Nanobody substitutions against a DUF982 domain-containing protein

The target is a DUF982 domain-containing protein from the Rhizobium/Agrobacterium group.

Target sequence: MKQQAESVSVVWPQPVLVRIGYGSSEVVEGPERAIEMLQHRWPSRRGLHYDRAKNACILAAARNSSPHVAREEFIAAALEADVLAH

Starting nanobody, numbered sequentially along the chain: EVQLLESGGGLVQPGGSLRLSCAASGRTSGIFQMGWFRQAPGKGREFVATIVIKFDITYYGDSVKGRFTISRDNSKNTAYLQMNSLRAEDTAVYYCAATERFAPDLSSLIGEAYWGQGTQVTVSS

The two are predicted to dock like this:
């Protein structure tokens, strides 16, 4: 896992691709971008995985947990909301 | 070290509103999350609301959802609690808390949080 300096965002080695609405796929490179998507861009199809992903991404952004756990939870939320892209 | 100073408490009628403030000073750059707990006479501390500073993500206790709103100053050193539709059961000392780590209701972080001195809120006719 990458150790992050105070001014440098945590990133995932493999980003997650999502498509929200009718636009192009968007690259989600790490927990901070994921939080922005979950907070401001996410569709109304929100369940247990949405809440888990939000908390996990905040923990990873605060460096309280592994970034790859946050990535897995974000993928689950994207599947739940039917926005995961390839 | 971080110091927290609450203000805005007082006496208010049922159905009324108050706005609490919590100003942080000292080494505030490490604060990740701020929030409010309250303690009514003879009871333990109850989680009220919290805000994750960087993302403005908020969480509320069930008893205050829809009535209370937590927010912060753009300077990132002050948190506010807007309390609307106040009830007698909201009577308590309200304590500000700040932490360097995240928890959705702050409860698991009580032992490492910085605390203010508290401000009294009394809801009475």
């Amino acid at each position: 896992m990458k150790q992050q300096a105070e001014s440098v965002s945590v990133v995932w080695p493999q980003p997650v691709l999502v498509r929200i609405g009718y636009g192009s796929s968007e690259v989600v490179e790490g927990p901070e971008r994921a939080i922005e998507m979950l907070q401001h861009r996410w569709p109304s199809r929100r369940g247990l995985h949405y809440d888990r992903a939000k908390n996990a991404c905040i923990l990873a952004a605060a460096r309280n947990s592994s970034p790859h756990v946050a990535r897995e939870e974000f993928i689950a939320a994207a599947l739940e909301a039917d926005v995961l892209a390839h | 070290e971080v110091q927290l100073l609450e203000s805005g408490g007082g006496l208010v009628q049922p159905g009324g509103s108050l706005r609490l403030s919590c100003a942080a000073s000292g080494r505030t750059s490490g604060i990740f999350q701020m929030g409010w707990f309250r303690q009514a006479p003879g009871k333990g501390r109850e989680f009220v609301a919290t805000i994750v500073i960087k993302f403005d993500i908020t969480y509320y206790g069930d008893s205050v959802k829809g009535r209370f709103t937590i927010s912060r100053d753009n300077s990132k050193n002050t948190a506010y609690l807007q309390m609307n539709s106040l009830r007698a059961e909201d009577t308590a000392v309200y304590y500000c808390a700040a932490t360097e780590r995240f928890a959705p209701d702050l409860s698991s972080l009580i032992g490492e949080a910085y605390w203010g001195q508290g401000t009294q809120v009394t809801v009475s006719s």

Every structure and change in binding described here is a computed prediction, not a measurement.

1. Thr99Ser/Arg101Asp, in the binder's CDR3, has a large positive predicted effect. Arg101 rests against target Asn64, whereas Asp101 forms a salt bridge with target Arg63, so the gain plausibly comes from replacing a like charge with an opposite one. Position 99 has no persistent target contact with either side chain. Elsewhere, binder Phe32 gains contact with target Ala61 and binder Val52 with target Ile58, while binder Phe55 loses target Glu32. This variant becomes the current lead.

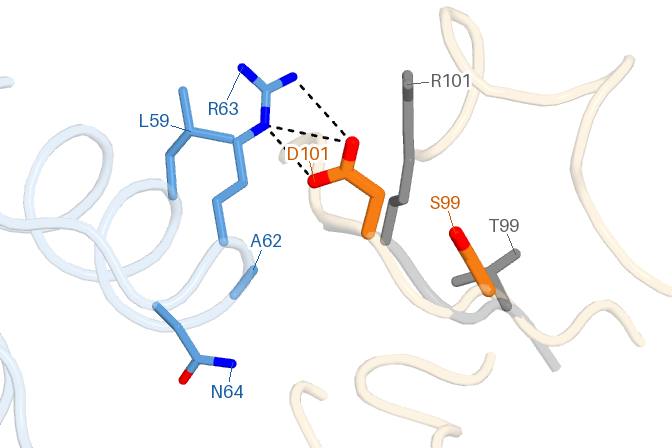
Arg101Asp and Thr99Ser near target Leu59, Ala62, Arg63 and Asn64, with old side chains in gray, new ones in orange and target residues in blue. Here and below, any dashes link polar atoms that lie close in one sampled model; a bond that most other predictions lack is treated as absent in the text.

2. Tyr59His, in CDR2, makes the nanobody much less likely to bind, by the model. Tyr59 hydrogen-bonds to target Asn55, and the shorter histidine may be unable to reach that partner. The variant cannot be placed reliably on the target, so its contacts are unknown. Tyr59 stays.

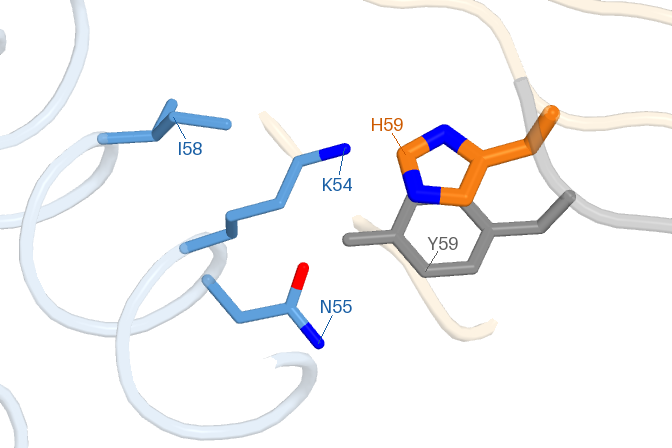
Tyr59His with target Lys54, Asn55 and Ile58.

3. Ile53Leu, in CDR2, is expected to enhance affinity. The substitution moves a branch in the side chain while preserving its size and hydrophobicity. Neither residue makes lasting contact with the target, so the contacts do not explain the gain. Leu53 joins Ser99 and Asp101 in the current lead.

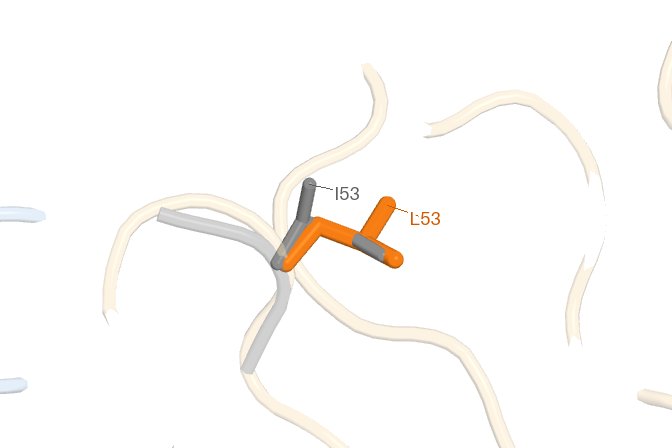
Ile53Leu, with no target residue near enough to be drawn.

4. Phe32Tyr/Tyr59His is far inferior to the current lead by the score, and no dependable complex emerges. In the lead, Phe32 of CDR1 lies against target Ile58, Ala61 and Ala62, a nonpolar patch that might accommodate a hydroxyl poorly. However, Tyr59His is already damaging alone, so the effect of Tyr32 cannot be separated out.

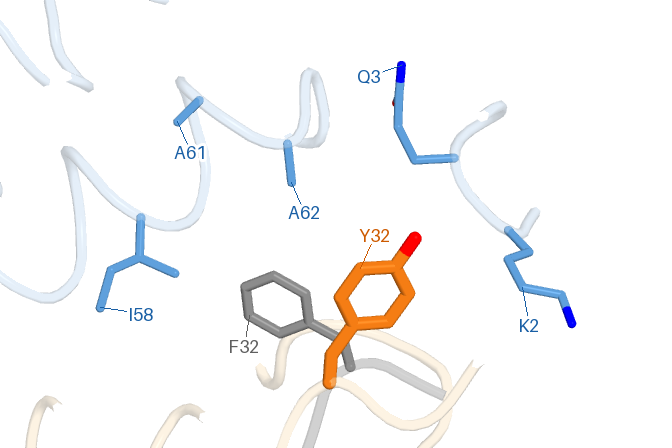
Phe32Tyr with target Lys2, Gln3, Ile58, Ala61 and Ala62.

5. For Asp101Arg/Ser108Gly, both in CDR3, the predicted effect is strongly negative. The salt bridge to target Arg63 gives way to a glancing contact with target Asn64, and binder Phe32 loses target Ala61. Position 108 has no regular partner on the target before or after. The charge reversal is the likelier cause, although this pair does not isolate it.

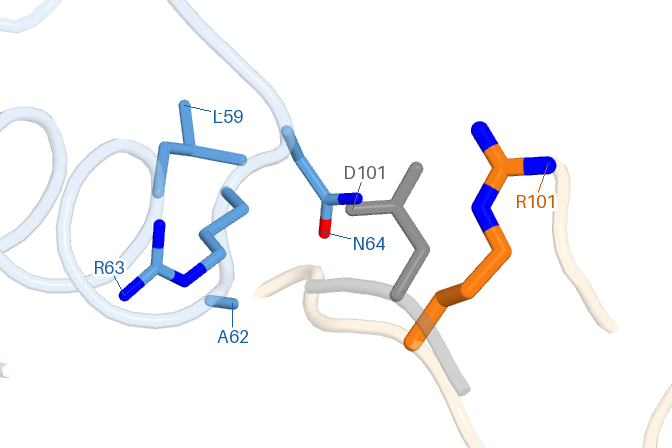
Asp101Arg with target Leu59, Ala62, Arg63 and Asn64.

6. Asp101Arg alone is expected to reduce affinity sharply. Arginine again gives up the bridge to target Arg63 and only grazes target Asn64. Binder Phe32 loses target Ala61, and the backbone hydrogen bond that links binder Phe55 to target Gln39 in the current lead also disappears. This reversion isolates position 101 and supports Asp101 as a major source of the gain in variant 1.

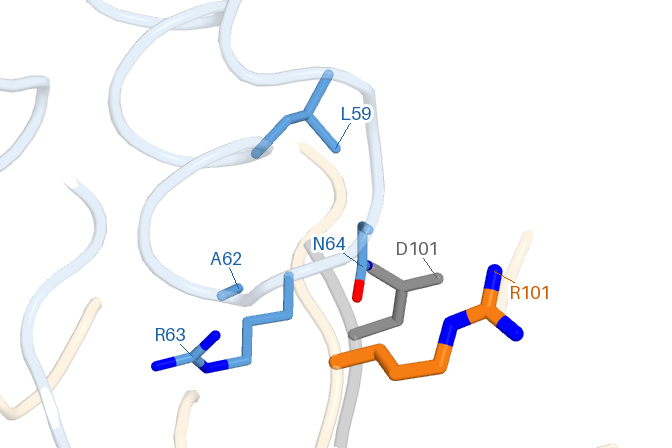
The single substitution Asp101Arg beside target Leu59, Ala62, Arg63 and Asn64.

7. With Phe32Ile, the model finds binding much less likely. The phenyl ring spans target Ile58, Ala61 and Ala62, but isoleucine reaches only Ala62, and binder Phe55 loses its backbone hydrogen bond to target Gln39. Hydrophobicity alone seems insufficient here: a broad ring probably covers the two small alanines better than a branched chain can.

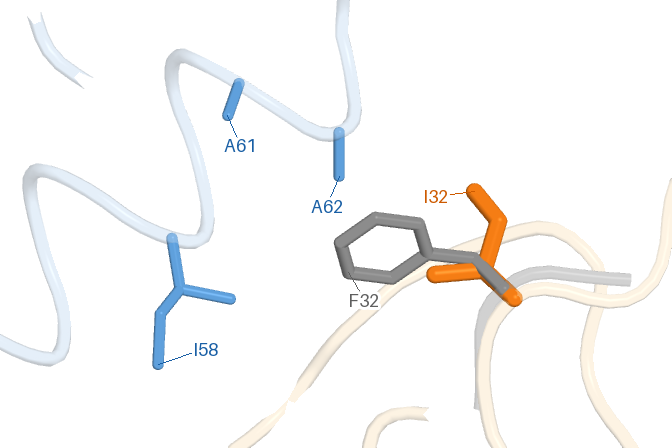
Phe32Ile with target Ile58, Ala61 and Ala62.

8. Tyr59Trp has a large negative predicted effect. Tryptophan leans on target Ile58 instead of hydrogen-bonding to target Asn55. Binder Phe32 also loses target Ala61, and binder Phe55 its backbone bond to target Gln39. With both a smaller and a larger aromatic faring badly, the position appears to depend on the reach and placement of the tyrosine hydroxyl.

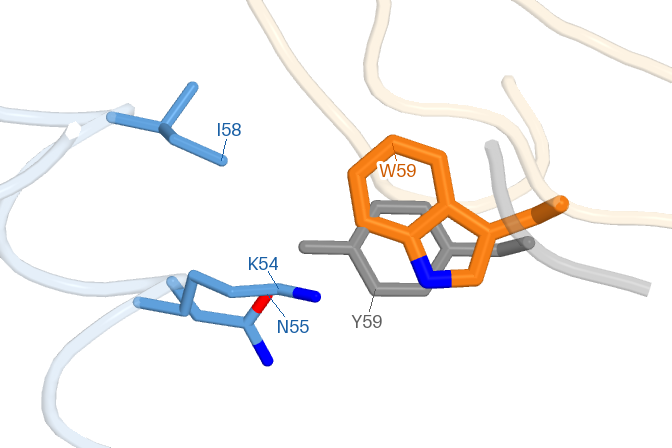
Tyr59Trp with target Lys54, Asn55 and Ile58.

9. Asp56Tyr/Asp101Gly is, by the score, greatly inferior to the current lead. In CDR2, the faint contact of Asp56 with target Gln39 becomes a backbone hydrogen bond from Tyr56. Gly101, however, has no charge to offer target Arg63 and only brushes target Asn64, while binder Phe32 loses target Ala61. The missing salt bridge probably outweighs anything the new hydrogen bond adds.

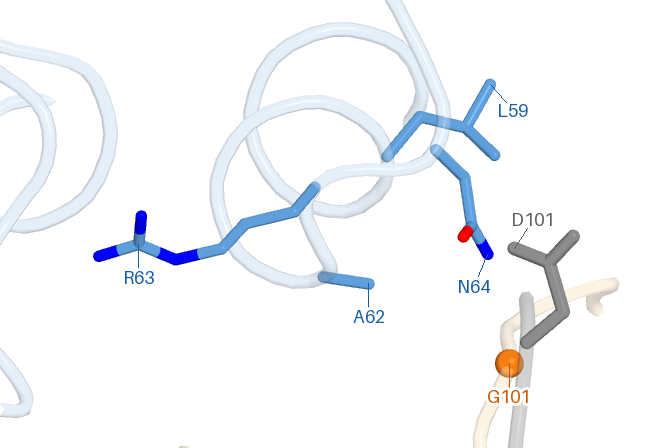
Asp101Gly with target Leu59, Ala62, Arg63 and Asn64.

10. Asp56His leaves predicted binding essentially unchanged. Aspartate and histidine both make only marginal contact with target Gln39, which suggests that the negative charge contributes little at this edge of the interface. The current lead keeps Asp56.

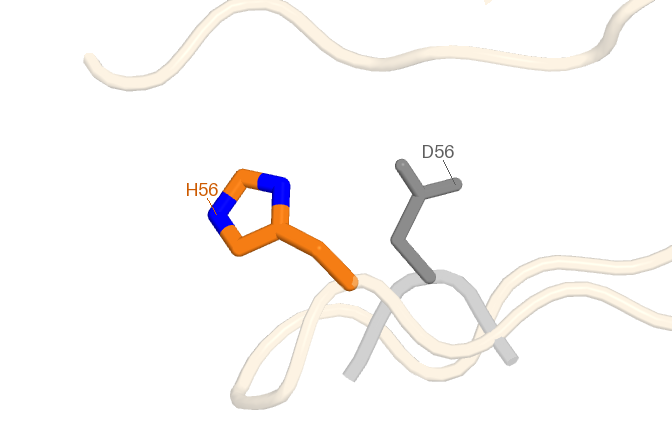
Asp56His, with no target residue close enough to appear.

11. Val52Ala/Pro104Asn is expected to reduce affinity greatly. In the current lead, Val52 of CDR2 sits against target Ile58, and Pro104 of CDR3 against target Asn55. The variant has no trustworthy binding arrangement to compare. Alanine removes nonpolar bulk and asparagine releases proline's constraint on the backbone, so either or both could be responsible.

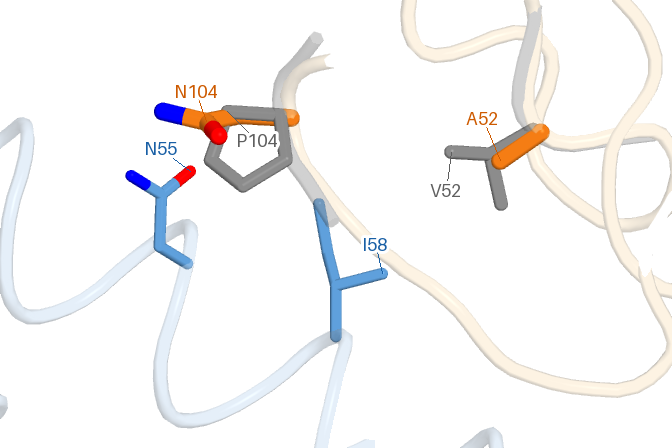
Pro104Asn and Val52Ala with target Asn55 and Ile58, the variant superimposed on the earlier design's pose.

12. The predicted effect of Ser99Thr/Asp101Arg is strongly negative. The pair restores the starting CDR3, with Arg101 against target Asn64 and no bridge to target Arg63, while position 99 still has no stable contact. Binder Phe32 loses target Ala61, and binder Phe55 its backbone bond to target Gln39. Asp101Arg is enough for a large loss by itself, so little can be inferred about Ser99.

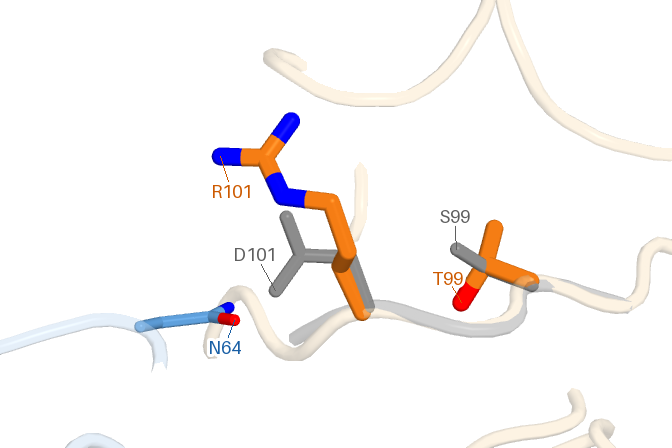
Asp101Arg and Ser99Thr with target Asn64, the old binder superimposed on the new pose.

13. Asp101Asn/Phe102Val is far less likely to bind, by the model, which cannot position it with confidence. Asparagine keeps roughly the shape of Asp101 but lacks the charge that pairs with target Arg63. Valine removes the neighboring CDR3 ring, which covers target Asn55, Ile58 and Leu59. Both losses could matter, and their shares are unresolved.

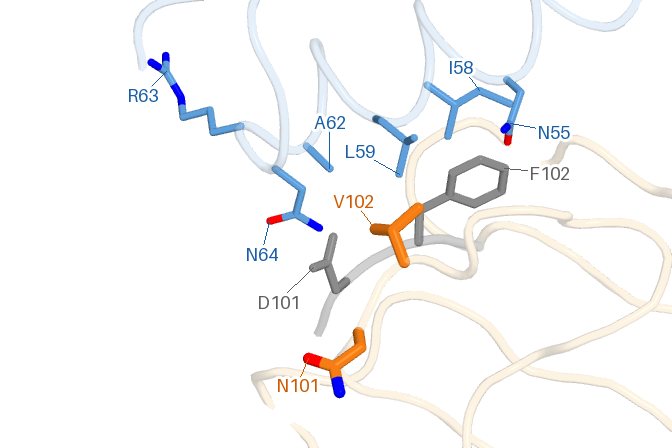
Phe102Val and Asp101Asn with target Asn55, Ile58, Leu59, Ala62, Arg63 and Asn64.

14. Phe102Lys is much inferior by the score and yields no reliable complex. It puts a flexible, positively charged chain where the ring meets target Asn55, Ile58 and Leu59. That largely nonpolar surface probably suits lysine poorly, and nearby target Arg63 may repel it. Phe102 is retained.

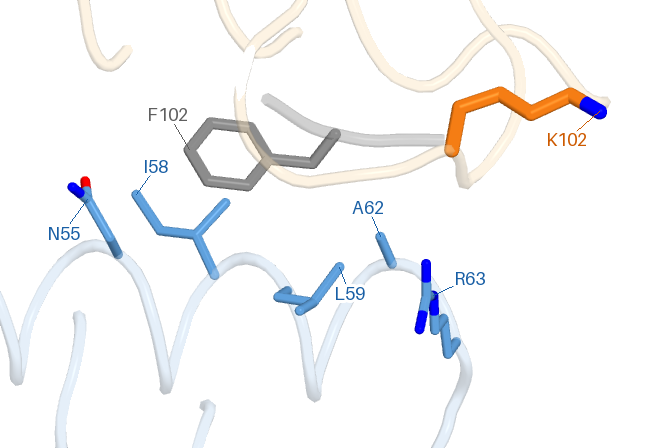
Phe102Lys with target Asn55, Ile58, Leu59, Ala62 and Arg63, the variant overlaid on the earlier design's pose.

15. Asp56Tyr by itself has a roughly neutral predicted effect. Like aspartate, tyrosine only skims target Gln39, and the backbone hydrogen bond of variant 9 does not recur. This tolerance points to Asp101Gly as the likely cause of that variant's loss. The current lead is unchanged.

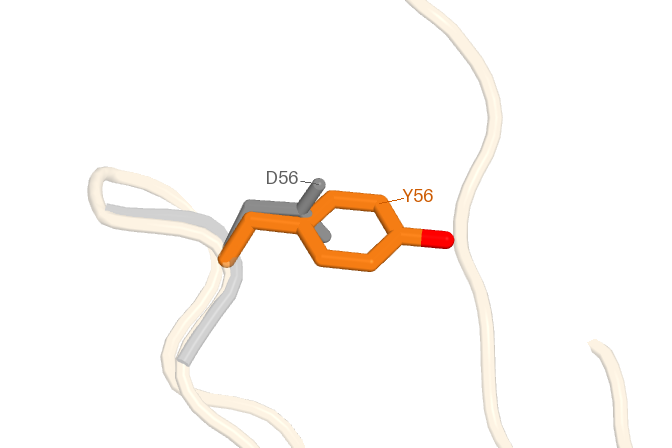
Asp56Tyr, with no target residue within drawing range.

16. Phe32Leu is expected to reduce affinity by a wide margin. Where phenylalanine covers target Ile58, Ala61 and Ala62, leucine keeps just a light touch on Ala62. Binder Val52 also loses target Ile58, and binder Phe55 its backbone bond to target Gln39. Together with Phe32Ile, this suggests that the ring both fills the patch and helps keep CDR2 seated.

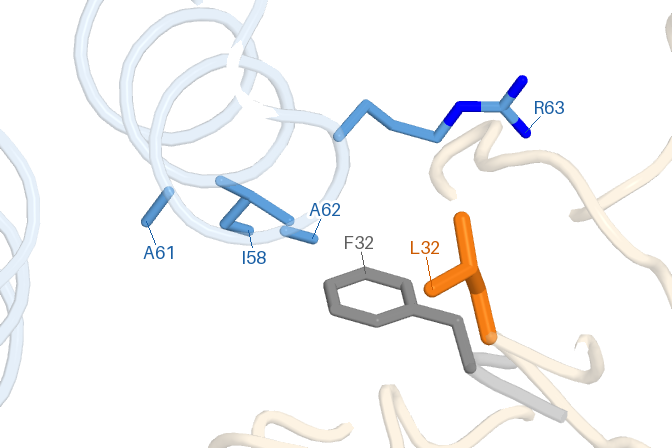
Phe32Leu with target Ile58, Ala61, Ala62 and Arg63.

17. Phe55Arg/Asp101Gln makes binding much less likely, by the model, and leaves the nanobody's placement uncertain. In the current lead, Phe55 of CDR2 nestles against target Glu32, Ile35 and Ala61, besides making its backbone bond to target Gln39. Arginine may fit this partly nonpolar site poorly, and neutral Gln101 cannot form a salt bridge with target Arg63. Neither substitution is tested separately.

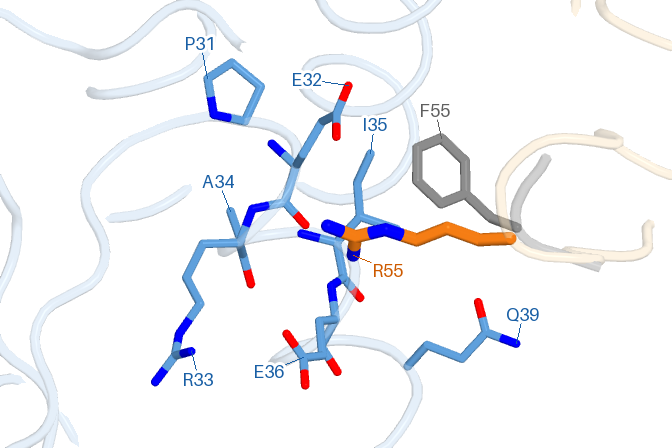
Phe55Arg with target residues including Glu32, Ile35 and Gln39, the variant overlaid on the earlier design's pose.

18. For Asp56Glu/Tyr59His, the predicted effect is negative and large, with no convincing bound arrangement. Glutamate lengthens a side chain that hardly meets target Gln39, while histidine replaces the tyrosine bonded to target Asn55. Since position 56 tolerates other substitutions and Tyr59His is harmful alone, His59 is the probable cause. Neither is carried forward.

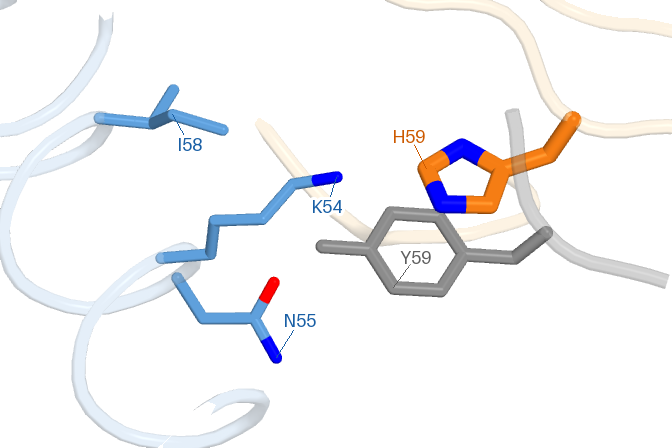
Tyr59His beside target Lys54, Asn55 and Ile58.

The best design overall is variant 3, which carries Ile53Leu/Thr99Ser/Arg101Asp. It is far superior to the starting nanobody by the score, and its interface is predicted with moderate confidence.

Final sequence: EVQLLESGGGLVQPGGSLRLSCAASGRTSGIFQMGWFRQAPGKGREFVATIVLKFDITYYGDSVKGRFTISRDNSKNTAYLQMNSLRAEDTAVYYCAASEDFAPDLSSLIGEAYWGQGTQVTVSS

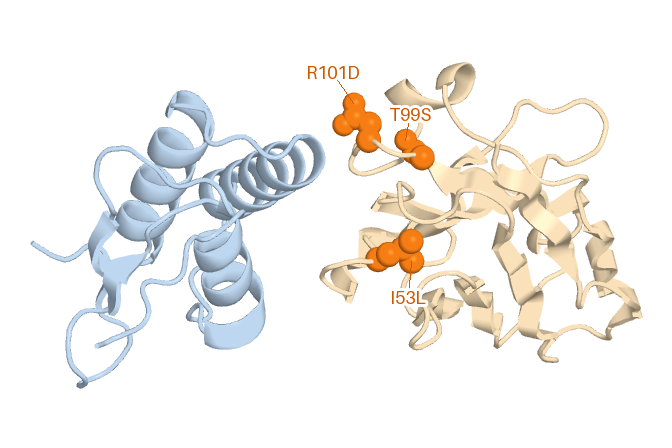
The whole final complex, with the target in pale blue, the binder in pale orange and side chains that differ from the start as orange spheres.

The predictions favor a binder that covers the target's helical surface around Ile58 with aromatic rings and supplies matching polar partners nearby. Single substitutions give the clearest support to four binder residues: Phe32 over target Ile58, Ala61 and Ala62; Phe102 over target Asn55, Ile58 and Leu59; Tyr59 hydrogen-bonded to target Asn55; and negatively charged Asp101 opposite target Arg63.

The rest of the modelled interface is less directly tested. Binder Phe55 lies on target Glu32, Ile35 and Ala61 with a backbone bond to Gln39, and binder Lys54 forms a salt bridge with target Glu32. The nonpolar binder residues Val52 and Ile57 both meet target Ile58, and binder Pro104 meets target Asn55. Leucine is preferred to isoleucine at binder position 53 for no evident reason, while position 56 accepts aspartate, histidine or tyrosine about equally.

In the binder, the predictions disfavor removing or reversing the charge at 101, replacing the ring at 32 with a branched aliphatic chain, putting lysine at 102, and exchanging Tyr59 for histidine or tryptophan.